Side-chain swaps in a nanobody against a bacterial DUF86 domain-containing protein

Target, a bacterial DUF86 domain-containing protein: MPKADEVRLRHMLDAGREALGYVQGRSRADLESDTMLARAVVRCLEIIGEAAARTSEATRSRYNQVPWAEMVGMRNSLIHAYFDIDLDTVWATLMDDLPPLIAKVEAILAAAHASGS

Starting nanobody, numbered sequentially rather than by an antibody scheme: DVQLVESGGGLVQPGGSLRLSCAASGRTFSDYIMGWFRQAPGKEREFVVAIRSSGRTVDAVSLEGRFTISRDNAKNTVYLQINSLRPEDTAVYYCASRSLFSIGPIPPPKYYDYWGQGTLVTVSS

Predicted structure:
Amino acid sequence: MPKADEVRLRHMLDAGREALGYVQGRSRADLESDTMLARAVVRCLEIIGEAAARTSEATRSRYNQVPWAEMVGMRNSLIHAYFDIDLDTVWATLMDDLPPLIAKVEAILAAAHASGS
Amino acid sequence: DVQLVESGGGLVQPGGSLRLSCAASGRTFSDYIMGWFRQAPGKEREFVVAIRSSGRTVDAVSLEGRFTISRDNAKNTVYLQINSLRPEDTAVYYCASRSLFSIGPIPPPKYYDYWGQGTLVTVSS
């Protein structure tokens, strides 16, 4: 895996962990009442999608267990269709979709480090 | 790509029940949000219910809980249980899927990437 792609995976992991950290102990209703929280979380999701978009096709093909196209699509929606952002769906993405992604990226980075760091 | 095939439609009497099935093939079913839509003659396709991989559901409030979605990730199948059927429930019922990380609202059809061909449910008067 190219070094630049490894950096992109680390950015994705850091942003995912940051988003989950912001919502620790919070609820779906907090996304609506706390505008600063909602913006911070959305920014983390944008970073995840941007890192996915910049990751090479070779790396995406090698680690196809990661939902690359879906994350790029998320970033495009956040940038181009901000009126379509639904806080219920953002919350569900954080609770349902993000933790498995983090685990997959952690495993990829651990394997890359062990095989030839 | 995902291929979706609905089954279980038919003619039923008012007050009856029906269970629709949607078999998915292709990519891992557990990575997708699955939904049911319906389209009555002369009307636009209408959201019925959706289920996330977690089991979390989103219902169309106007349907008064008569429509229950469930999923069996091991069989790559989603189900729609329709109870207390009414003549206005007559429609073609479509299974649809949308990807993870899709952050748009759940009800609009435009956010669903893959669609089945539909199964007809007719409720006699």

All structures and effects on binding were computed predictions, not measurements.

The first variant carried P107S in the binder's CDR3. Predicted affinity rose, and it became the incumbent. Neither proline nor serine made a lasting contact with the target, so direct contacts did not explain the gain. Removing the proline ring frees the backbone, which may have let the loop settle more favorably.

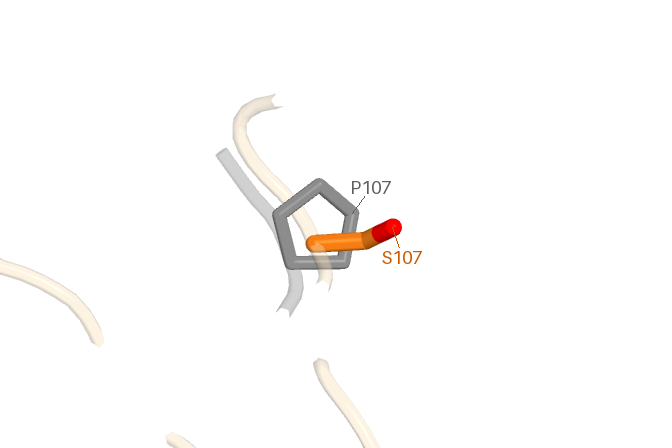
P107S, with the old side chain gray and the new one orange; target residues, blue in the close-ups, are too distant to appear here. Here and below, any dashes link polar atoms that lie close in one sampled model; a bond that most other predictions lack is treated as absent in the text.

P105A replaced another CDR3 proline. Predicted affinity was essentially unchanged, and the swap was not kept. Alanine rested against target D86 just as proline had, suggesting that a methyl group was enough for this contact.

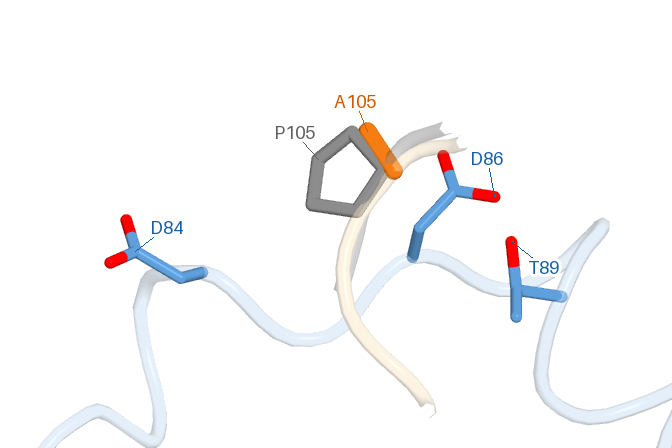
P105A beside target D84, D86 and T89.

In CDR2, R52Y lowered predicted affinity, so the incumbent kept its arginine. Binder R52 had lain against target A92 and formed salt bridges with D96 and D97, whereas tyrosine sat against target D88 and T89. Its neighbors shifted too. Binder S54 and R56 both lost their hold on target D96, with R56 pairing instead with target D88. Binder S53 picked up a hydrogen bond to target D96, and binder L100 reached target P67. The new contacts apparently could not make up for removing a positive charge from between two aspartates.

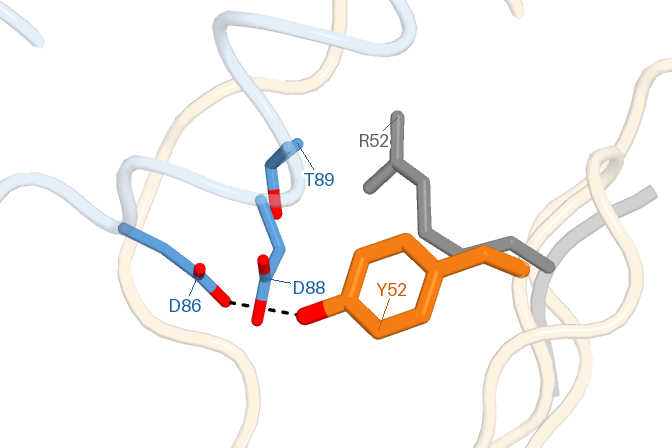
R52Y, with the old binder laid onto the new pose, near target D86, D88 and T89.

The next variant carried I103L in CDR3. Its predicted affinity was higher, and it took over as the incumbent. Both side chains touched a hydrophobic patch formed by target M74, L78, I85 and V90, and both residues made a main-chain hydrogen bond with the backbone of target D86. Leucine exchanged a contact with target S77 for one with T93. Elsewhere, binder R27 gained a salt bridge to target E70 and binder R52 a hydrogen bond to target T93, while binder F101 lost its backbone hydrogen bond to target D97. Leucine branches one carbon farther from the backbone than isoleucine and may have fitted the patch better, though the new polar contacts could also have contributed.

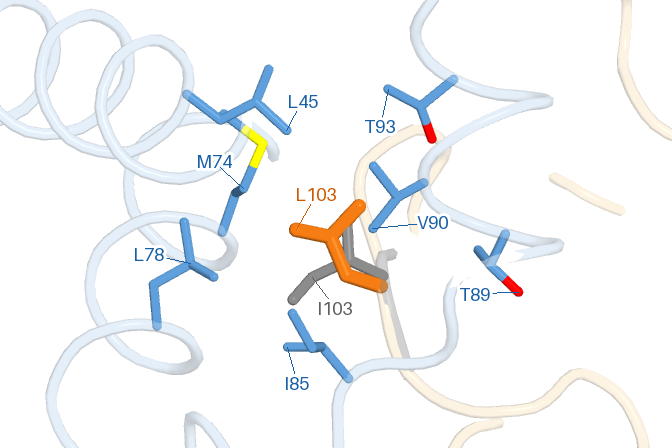
I103L among target L45, M74, L78, I85, T89, V90 and T93.

P105A was tried again, now alongside S107 and L103 in the binder. Predicted affinity held about level, and the incumbent stayed. Either residue still leaned on target D86, so the change two positions away had evidently created no advantage for alanine.

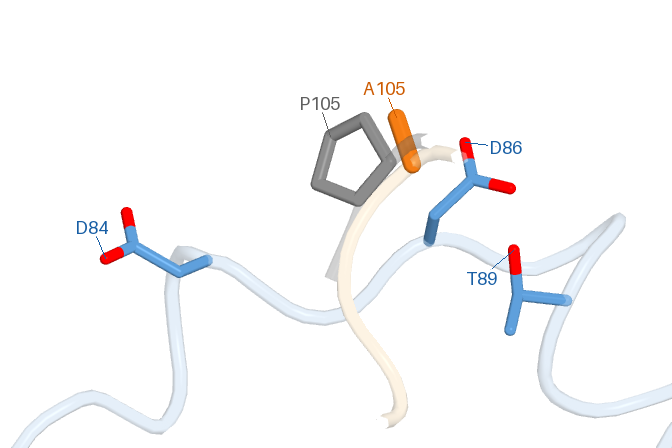
P105A shown with target D84, D86 and T89.

With S102G in CDR3, there was no appreciable change in predicted affinity, and serine was retained. Serine only grazed target T89, as did glycine. Although this position lay between two heavily engaged binder residues, F101 and L103, its own side chain seemed to contribute little.

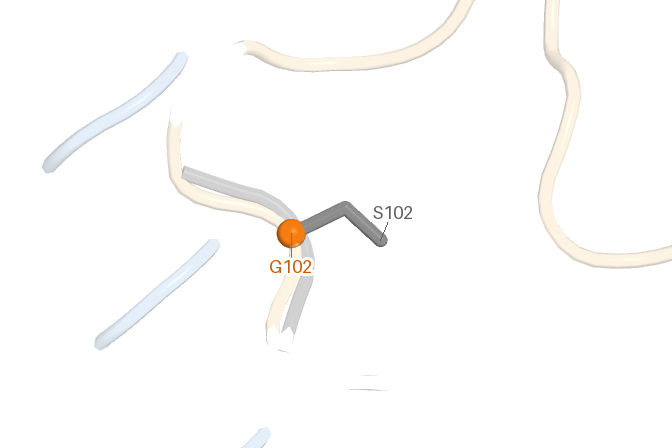
S102G, with no target residue near enough to be drawn.

L100I, also in CDR3, raised predicted affinity and was carried forward into the incumbent. Both isomers lay against target D97, and no contacts were gained or lost elsewhere, leaving the improvement without a clear cause. Isoleucine's branch next to the backbone restricts its conformations and might have steadied the loop beside binder F101.

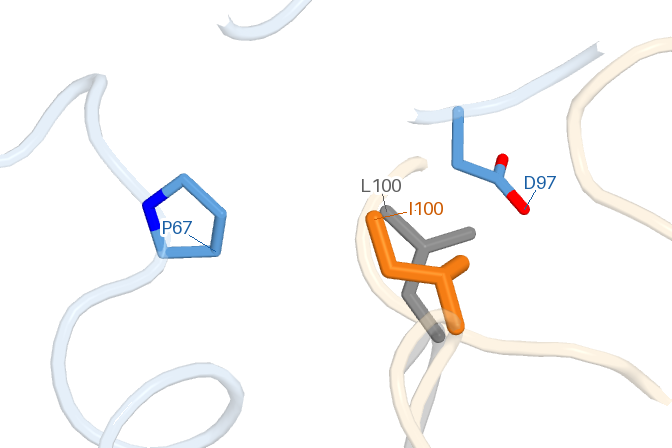
L100I next to target P67 and D97.

L103V shortened the CDR3 side chain facing the hydrophobic patch. Predicted affinity fell, and leucine remained. Valine preserved the main-chain hydrogen bond with target D86 and the contacts with target M74, L78 and V90, but no longer reached I85 or T93. With one carbon fewer, it probably left part of the patch unfilled.

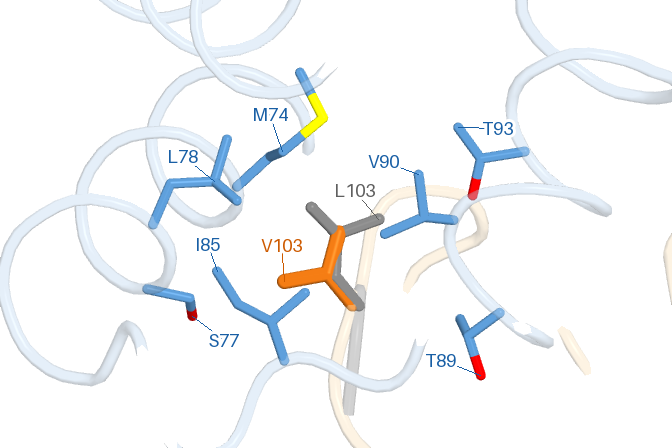
L103V among target M74, S77, L78, I85, T89, V90 and T93.

The following variant exchanged one basic residue for another in CDR2, R52K. Predicted affinity was far lower, and the swap was dropped. Lysine still formed salt bridges with target D96 and D97, but it lacked arginine's contact with target A92 and its hydrogen bond to T93. Binder S54 also lost its hydrogen bond to target D96. Charge alone therefore appeared insufficient. Arginine's flat guanidinium group can donate hydrogen bonds in several directions, and it likely organized this site in a way that neither lysine nor tyrosine could.

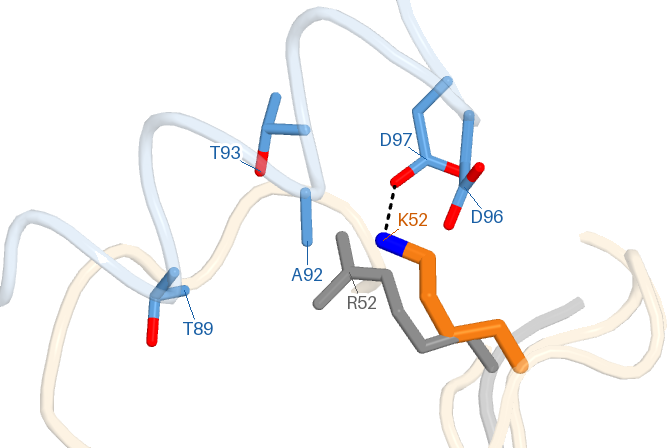
R52K facing target T89, A92, T93, D96 and D97.

L103F put an aromatic ring in place of the CDR3 leucine. Predicted affinity came out lower than the incumbent's, and the swap was set aside. Phenylalanine reached target L45 and T89, gave up I85, and added a backbone hydrogen bond to T89. Binder R56 gained a contact with target A92, and binder I100 a backbone hydrogen bond to target T93. However, binder F101 came away from target D97 and L101, and binder G104 lost its backbone hydrogen bond to target T89. The larger ring seems to have been accommodated at its neighbors' expense. Together with the valine and isoleucine results, this suggested a patch sensitive to both size and shape.

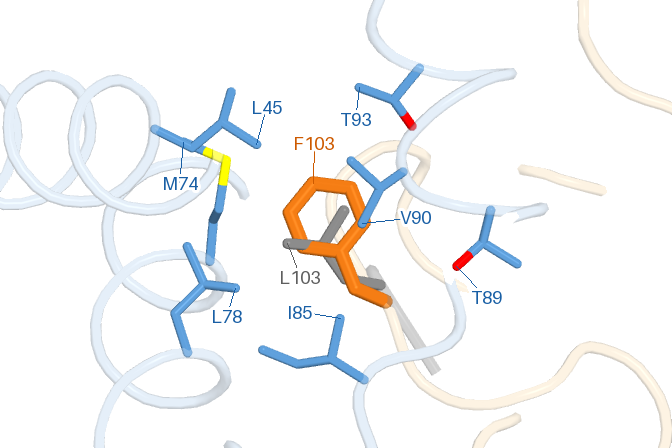
L103F among target L45, M74, L78, I85, T89, V90 and T93.

Farther along CDR3 came I106F, with which predicted affinity fell; the incumbent stood. Isoleucine had only brushed target T89, while phenylalanine settled against it. Binder L103 also reached target L45, and binder Y111 formed a hydrogen bond to target D84, but the hydrogen bond from binder R52 to target T93 disappeared. Extra bulk at the edge of the interface may have disturbed a more valuable interaction nearer its center.

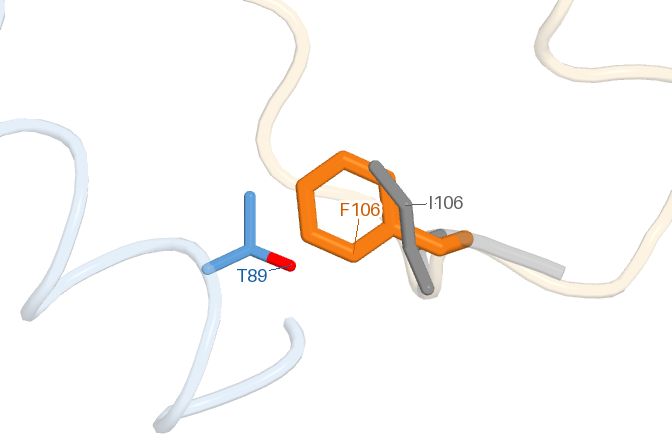
I106F beside target T89.

I106R placed a positive charge at the same position. It too gave a lower predicted affinity than the incumbent and was not kept. Where isoleucine had made almost no contact, arginine formed salt bridges with target D86 and D88 and lay against the latter. Binder I100 gained contacts with target P67 and E70. Once again, binder R52 lost its hydrogen bond to target T93. That loss was common to both swaps at position 106, making it a plausible but unproven cause. Salt bridges at an interface's edge also often yield little, because the charges were already well solvated by water.

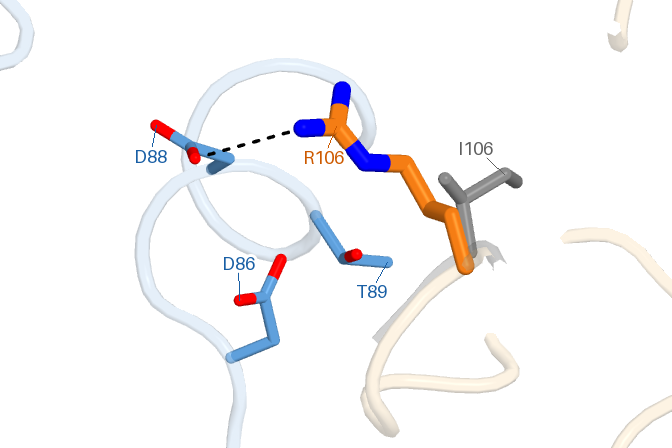
I106R near target D86, D88 and T89.

P105A was then applied to the incumbent carrying L100I. Predicted affinity was again about the same, and proline stayed. The contact with target D86 persisted, as in the earlier backgrounds, reinforcing the inference that this position did not depend on the proline ring.

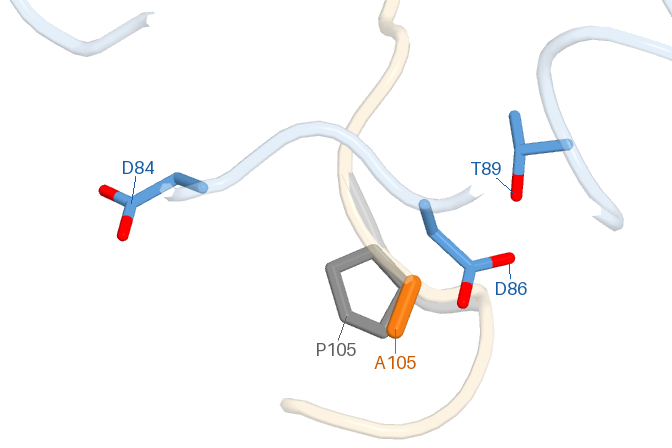
P105A in the vicinity of target D84, D86 and T89.

In CDR1, D31N left predicted affinity much as it was and was not adopted. Binder D31 had touched target P67 while sitting close to the like-charged target E70. Asparagine removed the charge and contacted both residues. Relieving such a repulsion can help, but here it may have been weak already, screened by water or offset by binder R27.

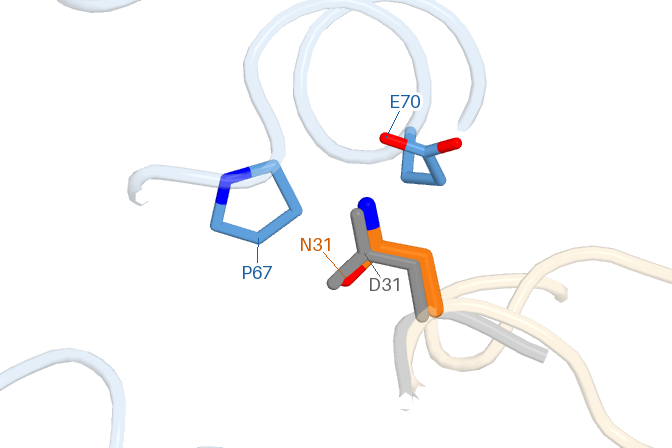
D31N next to target P67 and E70.

R27H, also in CDR1, made no clear difference to predicted affinity, so the incumbent was retained. Arginine had formed a salt bridge with target E70, whereas histidine found no stable partner on the target. This bridge thus seemed dispensable, in contrast to the interactions of binder R52.

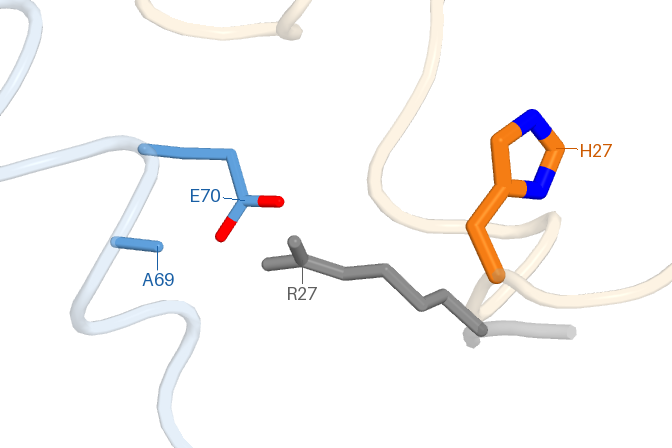
R27H near target A69 and E70.

The best design overall carried L100I+I103L+P107S, all in CDR3. Its predicted affinity was far higher than that of the starting nanobody, and its interface was modelled with confidence.

Final nanobody: DVQLVESGGGLVQPGGSLRLSCAASGRTFSDYIMGWFRQAPGKEREFVVAIRSSGRTVDAVSLEGRFTISRDNAKNTVYLQINSLRPEDTAVYYCASRSIFSLGPISPPKYYDYWGQGTLVTVSS

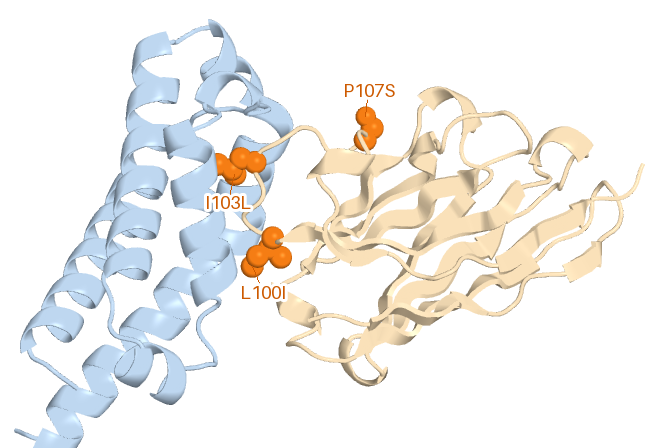
The whole final complex, with the target pale blue, the binder pale orange and the side chains that differ from the start as orange spheres.

The predictions favored a binder that combined a hydrophobic CDR3 with a polar CDR2 anchor. In CDR3, binder F101 spread its ring across target P67, E70, M71, M74, T93, D97 and L101; it was never swapped, so its importance was inferred from contacts alone. Position 103 did best with leucine, a medium aliphatic side chain set against target M74, L78, I85, V90 and T93, while backbone hydrogen bonds tied binder L103 and G104 to target D86 and T89. Isoleucine was preferred to leucine at binder position 100, and serine to proline at 107, for reasons the contacts did not reveal. In CDR2, the predictions called for arginine at position 52, engaging target A92, T93, D96 and D97, with binder S54 and R56 also holding target D96.

The swaps to avoid, by the same predictions, were tyrosine and especially lysine at binder position 52, the smaller valine or larger phenylalanine at 103, and bulky phenylalanine or arginine at 106. Binder positions 27, 31, 102 and 105 tolerated the swaps tried without benefiting from them. Added contacts did not by themselves raise predicted affinity, and it appeared more useful to preserve the fit around binder R52, F101 and L103.